# Nanobody substitutions against a bacterial carrier domain

An acidic loop running beside helices poses an awkward chemical problem. Its carboxylates are comfortable in water, and the neighboring hydrophobic side chains offer only a modest surface to bury. That is the site considered here, on a bacterial carrier domain-containing protein, and the binder is a 117-residue nanobody. All structures and binding effects below are inferred by computation, and none is observed experimentally.

Target: MNSETIDSRVIGALREIAPEIEDEELSSDVPLRDQVDLDSMDWLNFLVRLHAVFGVDIPESDYATLVTVEDIVEYIASQTHT

Starting nanobody: QVQLVESGGGLVQAGGSLRLSCAASGIVIEYYDMAWYRQDPGKQRALVARINRDGGTNYDDSVKGRFTISRDNAKNTVHLQMNSLKPEDTAVYYCNAYKPSIGLNYWGQGTQVTVSS

Computed backbone of the complex, before any changes:
Amino acid sequence: MNSETIDSRVIGALREIAPEIEDEELSSDVPLRDQVDLDSMDWLNFLVRLHAVFGVDIPESDYATLVTVEDIVEYIASQTHT
Amino acid sequence: QVQLVESGGGLVQAGGSLRLSCAASGIVIEYYDMAWYRQDPGKQRALVARINRDGGTNYDDSVKGRFTISRDNAKNTVHLQMNSLKPEDTAVYYCNAYKPSIGLNYWGQGTQVTVSS
Repeated sequence: MNSETIDSRVIGALREIAPEIEDEELSSDVPLRDQVDLDSMDWLNFLVRLHAVFGVDIPESDYATLVTVEDIVEYIASQTHT
Repeated sequence: QVQLVESGGGLVQAGGSLRLSCAASGIVIEYYDMAWYRQDPGKQRALVARINRDGGTNYDDSVKGRFTISRDNAKNTVHLQMNSLKPEDTAVYYCNAYKPSIGLNYWGQGTQVTVSS
């Protein structure tokens, strides 16, 4: 799975948690929580959704490394051996 | 990883020319709207030129007739030919890739263009 496909699915998962972002432009290199108003539960639900969408395990020890869309896409790409 | 790497900036005399290049990796630019933005210190990035996936172009009025954006999908590159440069063109120039279906922008690190009088 290439990065282009992963980014669309990541944003899709985010839109399921925070539908209000459909009208927003996002930057891939800015902290996601600075661009989208997610509380701690929303953030956790988003990470759980990524596990469901991509079939990847994301251990809690890695949560802090997933800051930007770029971070998330690269993490998933590394786990799916694309 | 997605990377947009600009090159071709530098110092040039007013009236001169520069050609900026943007090499993309991790995306296939054929599926993206590509653009050049520029940023003066303390200001927001401003659109300079855009080239859509189908080849349609838009230019800021201040650069029309002087700058030309082009894309080479086979080489995964975008170019900005800058002619008749003026001191007010001095800025950091950023390559941008935009995917409209998901509202996501990718940005380069920028290349400095300085036009001396």

Numbering is sequential along each chain and follows no antibody scheme. Each mutant is built on, and compared with, the template, meaning the best design so far. The first template is the starting nanobody, which has no reliably modelled binding position.

Mutant 1. Y32W+G56S+S101R+I102R alters all three of the binder's CDR loops, at positions with no assignable contacts. Predicted affinity is lower. The binding position stays uncertain, so two added positive charges are not enough to settle the nanobody on this acidic target.

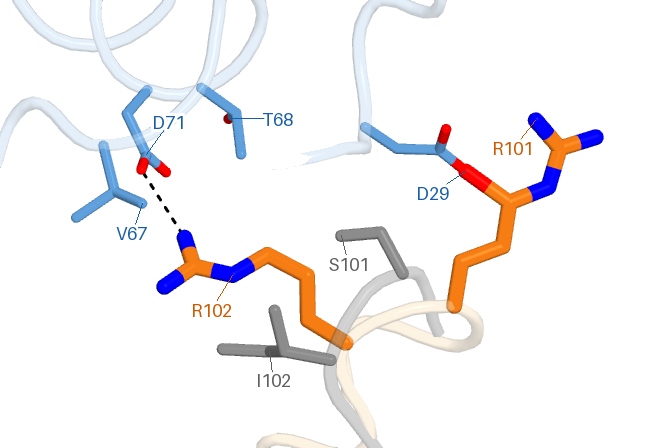
S101R and I102R, superposed near target Asp29, Val67, Thr68 and Asp71, with old side chains gray, new ones orange and target residues blue. Here and below, any dashes link polar atoms that lie close in one sampled model; the text follows the consensus of the predictions, so the two can differ.

Mutant 2. S101I replaces a small polar CDR3 residue, with no known partner, by a branched hydrocarbon. This lowers predicted affinity, and there is no dependable complex to explain why.

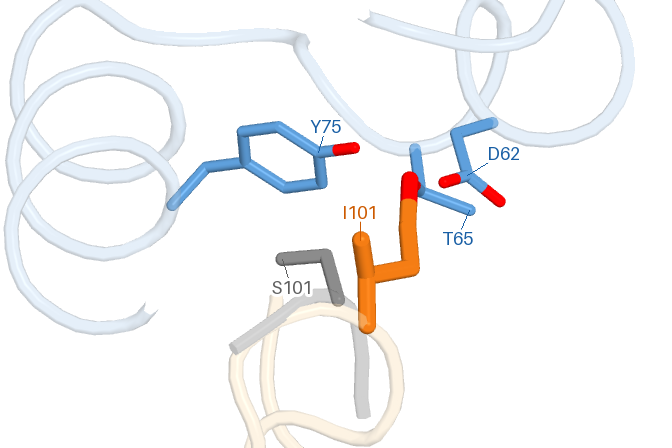
S101I, superposed near target Asp62, Thr65 and Tyr75.

Mutant 3. Y106W enlarges a CDR3 aromatic whose contacts are undefined. Predicted affinity is essentially unchanged. The placement remains unresolved, and tyrosine stays.

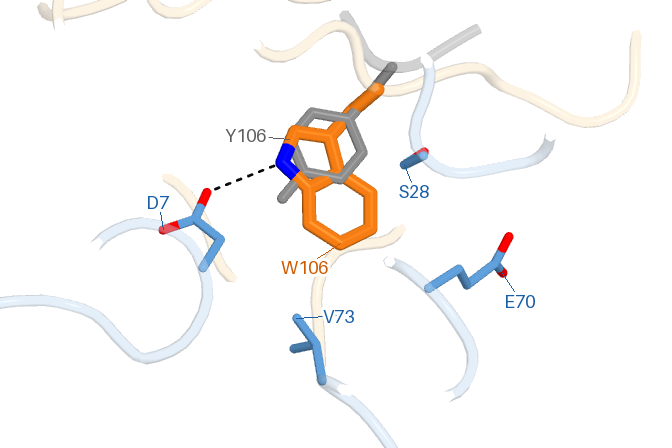
Y106W with target Asp7, Ser28, Glu70 and Val73.

Mutant 4. Y32K exchanges a CDR1 ring, also without a known partner, for a flexible cation. The mutant comes out lower in predicted affinity. Complementing the target's overall charge again yields no clear binding mode.

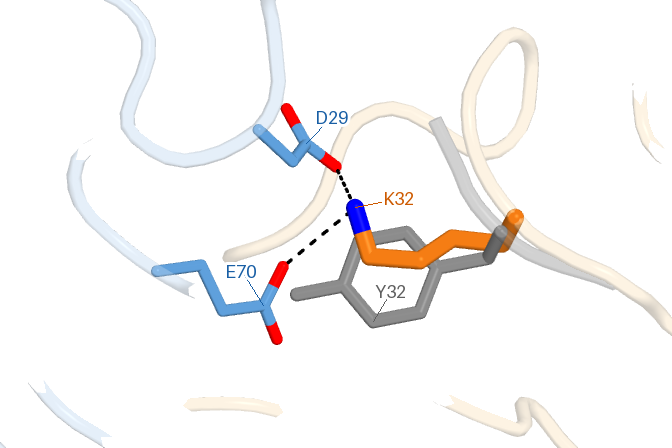
Y32K, superposed near target Asp29 and Glu70.

Mutant 5. G26P+Y98D+G103D+N105D puts a proline in CDR1 and three aspartates in CDR3, where no contacts are yet established. Predicted affinity is lower, and the docking is still undefined. Repulsion from the acidic target is plausible, but the four effects cannot be separated.

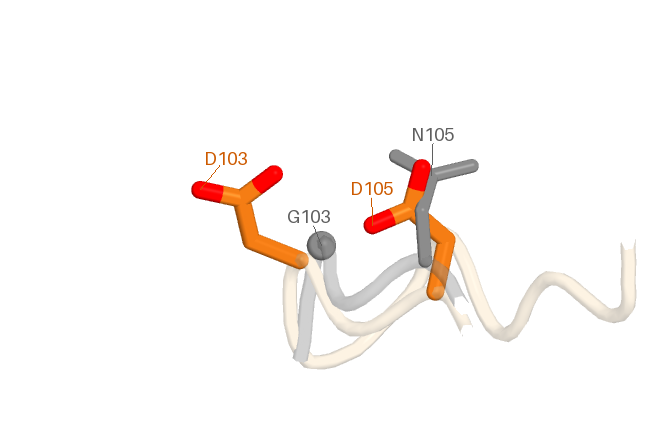
G103D and N105D, superposed, with no target residue close enough to draw.

Mutant 6. Y98L swaps an aromatic near the start of CDR3, with no assigned contact, for a smaller aliphatic residue. Predicted affinity is higher, and this becomes the template. A well-defined complex now appears, with Leu98 resting against target Glu25 and the binder's Asn105 pairing backbone to backbone with target Leu26 and Ser28. Leucine may fit along the glutamate's methylene groups and let the rest of CDR3 settle.

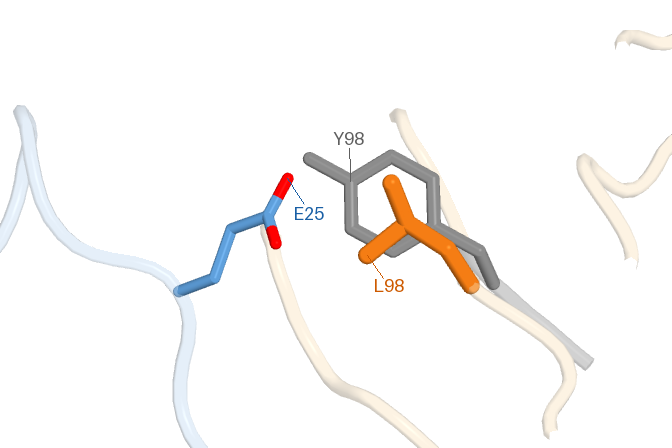
Y98L with target Glu25.

Mutant 7. I102L moves a methyl branch in CDR3. Ile102 lies against target Asp7, Ser8 and Ile11, and its backbone hydrogen-bonds to Arg15. The isomer has lower predicted affinity and no longer docks convincingly. Since size and hydrophobicity barely differ, shape probably matters against this helix.

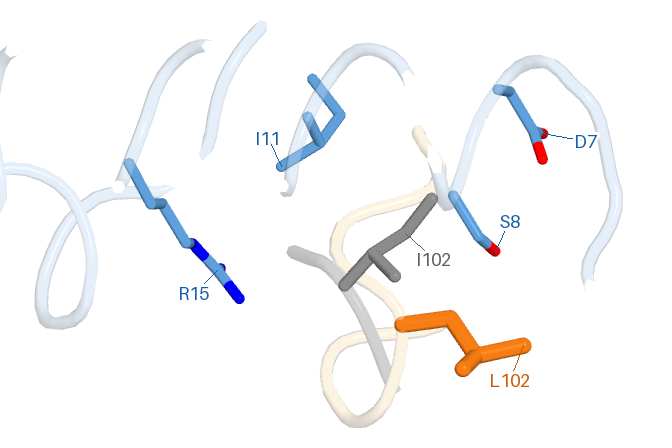
I102L, superposed beside target Asp7, Ser8, Ile11 and Arg15.

Mutant 8. L98D+S101R+I102K+N105D places four charges in CDR3. The old residues supply the Glu25 contact, a glancing touch on Arg15, the helix packing and the backbone pairing, respectively. Predicted affinity stays about level, and the template is kept. The nanobody docks differently, however: Arg101 hydrogen-bonds to the backbone of target Asp29, Lys102 forms a salt bridge with Asp71, and neither new aspartate finds a steady partner. The tie therefore does not show that the original interface tolerates these charges.

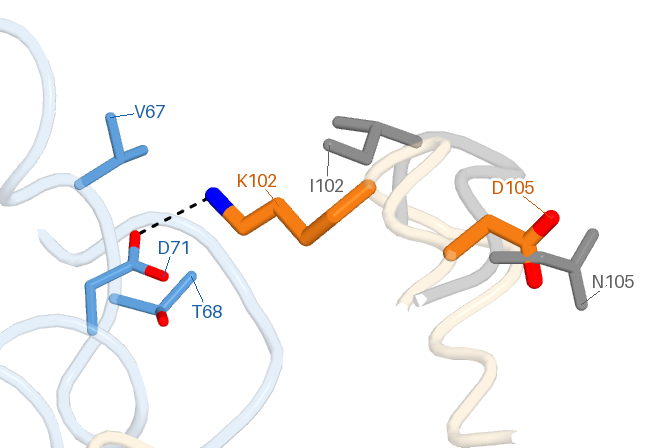
I102K and N105D, superposed near target Val67, Thr68 and Asp71.

Mutant 9. L98I+L104M+N105I+Y106M reshapes CDR3 with hydrophobic residues. Besides Leu98 and Asn105, it replaces Leu104, which contacts target Leu26, Ser28 and Val69, and Tyr106, which hydrogen-bonds to Asp7 and leans on Ser28. Predicted affinity is much lower, and the defined complex disappears. No single substitution can be blamed, but hydrophobicity alone seems insufficient.

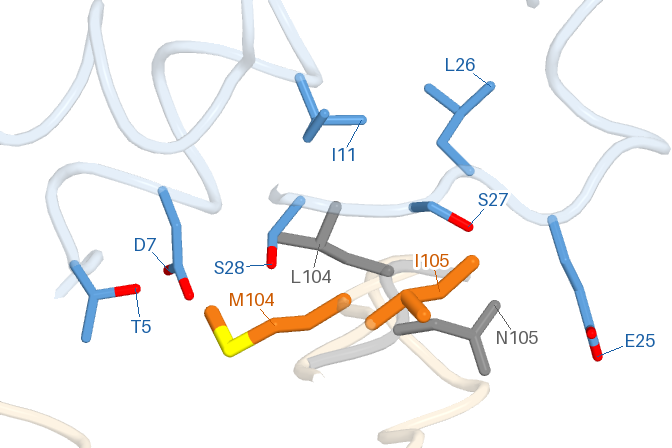
L104M and N105I, superposed beside target Thr5, Asp7, Ile11 and Glu25 through Ser28.

Mutant 10. L104D puts a carboxylate where leucine meets target Leu26, Ser28 and Val69. The result is a far lower predicted affinity, with no reliable placement. Aspartate would probably have to shed water in a largely nonpolar spot without compensation.

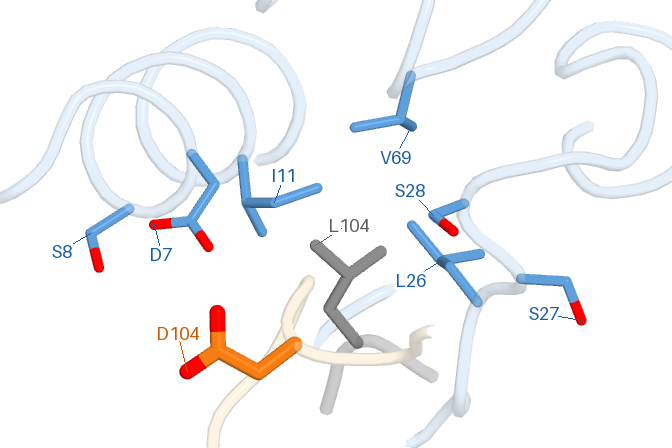
L104D, superposed beside target Asp7, Ser8, Ile11, Leu26, Ser27, Ser28 and Val69.

Mutant 11. K99R keeps the positive charge of a CDR3 lysine that forms a salt bridge with target Asp7 and a hydrogen bond with Thr5. Predicted affinity is sharply lower. The complex becomes uncertain, perhaps because the broad, flat guanidinium cannot sit where lysine's compact ammonium group does.

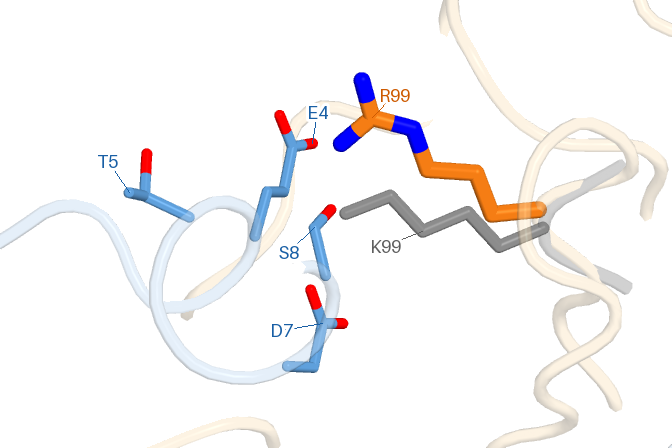
K99R with target Glu4, Thr5, Asp7 and Ser8.

Mutant 12. N105A trims a residue that pairs through its backbone with target Leu26 and Ser28, and also bonds through its side chain to the Leu26 backbone. Predicted affinity hardly moves, and the template stands. Alanine retains the main-chain bonds, suggesting that the asparagine amide adds little.

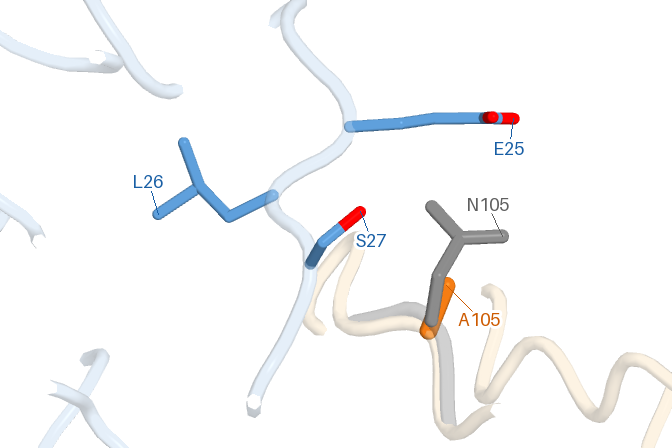
N105A with target Glu25, Leu26 and Ser27.

Mutant 13. L104N offers a neutral amide of similar size in place of the leucine on target Leu26, Ser28 and Val69. Much lower predicted affinity follows, again without a trustworthy complex. Taken with L104D, this suggests that losing nonpolar packing is costly whether or not a charge is introduced.

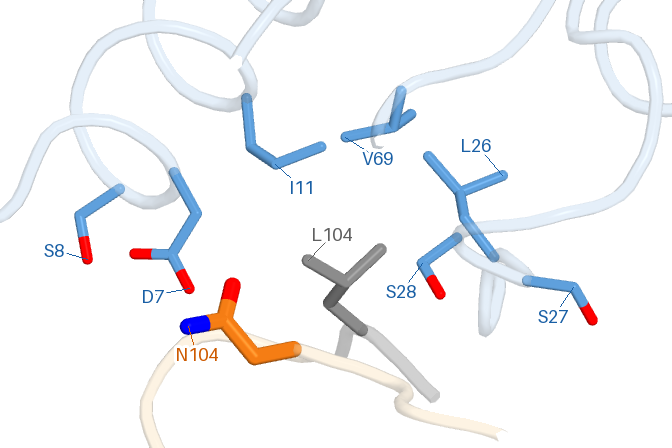
L104N, superposed beside target Asp7, Ser8, Ile11, Leu26, Ser27, Ser28 and Val69.

Mutant 14. N105H puts an imidazole on the residue paired with target Leu26 and Ser28. Predicted affinity is far higher, and the mutant takes over as template. His105 preserves the pairing, hydrogen-bonds to Glu25 and packs against Glu25 and Leu26. The ring apparently adds a polar partner and a contact surface that neither asparagine nor alanine provides.

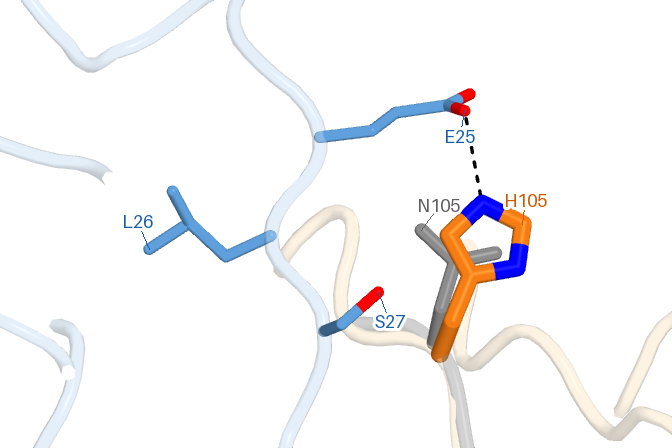
N105H with target Glu25, Leu26 and Ser27.

Mutant 15. I29V+Y32I+S101I+G103L changes both CDR1 and CDR3. Ile29 has no steady contact, Tyr32 grazes target Glu4 and Asp7, Ser101 grazes Arg15, and Gly103 pairs with the Leu26 backbone. Together they give higher predicted affinity, and all four are carried forward. Leu103 keeps the backbone bond while covering Asp23, Glu24 and Glu25, and the Ile101 backbone bonds to Arg15. Neither CDR1 residue holds a steady contact. Elsewhere, binder Leu104 reaches Ile11 and His105 trades packing on Glu25 for Ser27, while Lys99 loses hydrogen bonds to Glu4 and Ser8. Wider coverage of the acidic loop may explain the gain, but no substitution is isolated, and S101I alone was unfavorable in the starting nanobody.

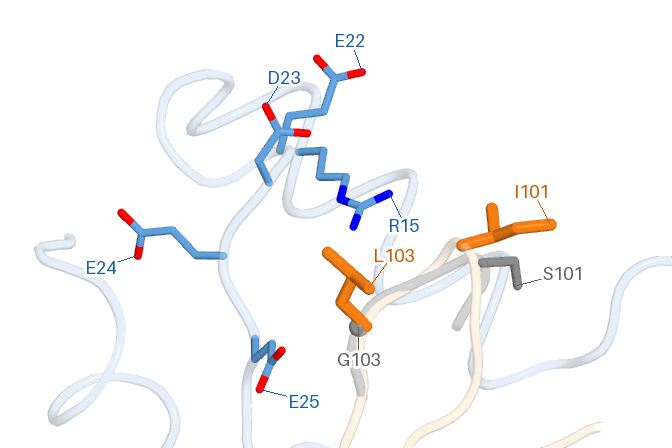
S101I and G103L with target Arg15 and Glu22 through Glu25.

Mutant 16. L98H introduces an imidazole where leucine rests on target Glu25. Predicted affinity ends up much lower. His98 does hydrogen-bond to Glu25, but binder Ile101 loses its bond to Arg15 and His105 loses its packing on Leu26 and Ser27. As with the original tyrosine, a polar ring here may seat CDR3 less well than leucine.

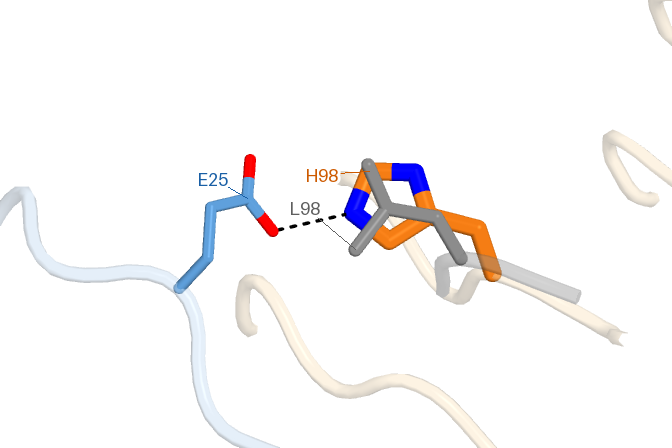
L98H with target Glu25.

Mutant 17. I102L is tried on the current template, where Ile102 still contacts target Asp7, Ser8, Ile11 and Arg15. Once more, predicted affinity is lower. This time the complex holds, and Leu102 keeps every partner except Ile11. That loss supports the inference that isoleucine's branching fits the helix better.

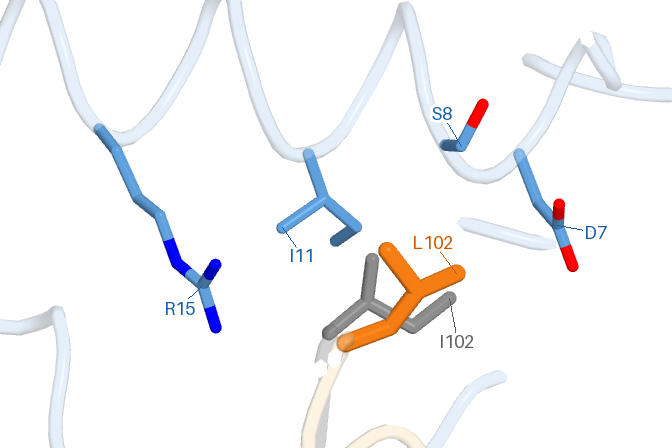
I102L with target Asp7, Ser8, Ile11 and Arg15.

Mutant 18. Y106F removes the hydroxyl from a tyrosine that hydrogen-bonds to target Asp7 and lies on Ser28. Predicted affinity is far lower for this small change. Phe106 touches both residues but cannot make the bond, probably leaving the carboxylate partly covered and short of a donor.

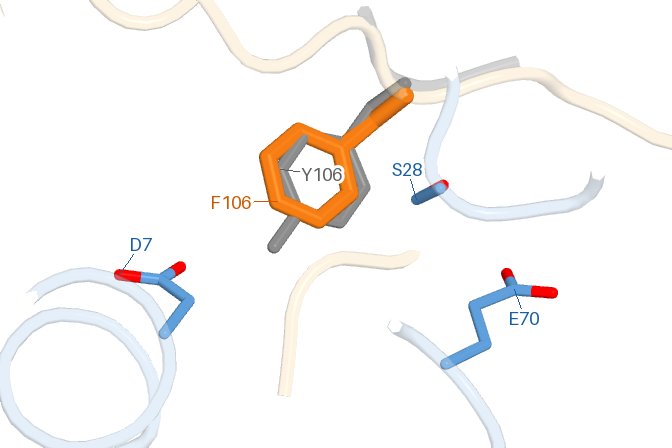
Y106F with target Asp7, Ser28 and Glu70.

Mutant 19. H105T shortens the side chain that hydrogen-bonds to target Glu25 and packs on Leu26 and Ser27. The mutant has markedly lower predicted affinity. Thr105 retains the backbone pairing, touches Glu25 and bonds to Ser27 and the Leu26 backbone, while binder Leu104 gains contact with Asp7. However, the hydrogen bond to Glu25 is gone, as are the Ile101 bond to Arg15 and the Leu103 packing on Glu25. The new bonds seem a poor exchange for histidine's reach and surface.

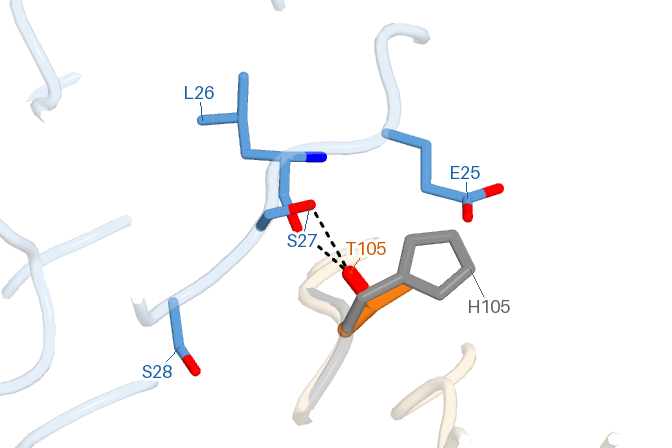
H105T with target Glu25, Leu26, Ser27 and Ser28.

The best design overall is mutant 15, which carries I29V+Y32I+Y98L+S101I+G103L+N105H. Its predicted affinity is far higher than that of the start, and its interface is modelled with confidence.

Final nanobody: QVQLVESGGGLVQAGGSLRLSCAASGIVVEYIDMAWYRQDPGKQRALVARINRDGGTNYDDSVKGRFTISRDNAKNTVHLQMNSLKPEDTAVYYCNALKPIILLHYWGQGTQVTVSS

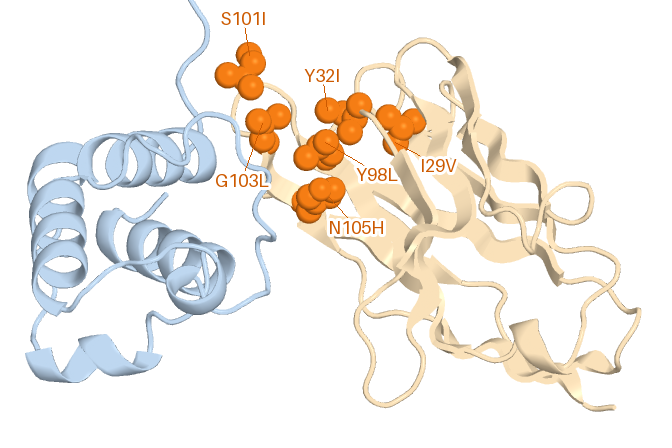
The whole final complex, with the target pale blue, the binder pale orange and side chains that differ from the start as orange spheres.

For this target, the predictions favor a CDR3 that pairs its backbone with target Leu26 and Ser28 through binder positions 103 and 105. Around that pairing they favor closely fitted aliphatic side chains: Leu98 on Glu25, Ile102 on the helix at Ile11, and Leu104 among Ile11, Leu26 and Val69. Leu103 over the acidic loop and Ile101 beside Arg15 are supported only as part of a combination. The preferred polar groups are equally specific, with His105 bonding to Glu25, and Lys99 and the Tyr106 hydroxyl both engaging Asp7. The unvaried framework residues Arg45 and Trp107 complete the modelled interface at target Asp29.

The predictions disfavor polar side chains at binder position 104, polar rings at 98, and even the conservative exchanges K99R, I102L and Y106F. Adding positive charge to match the target's acidity brings no predicted gain in these mutants, and a new hydrogen bond appears worthwhile only when the surrounding packing survives.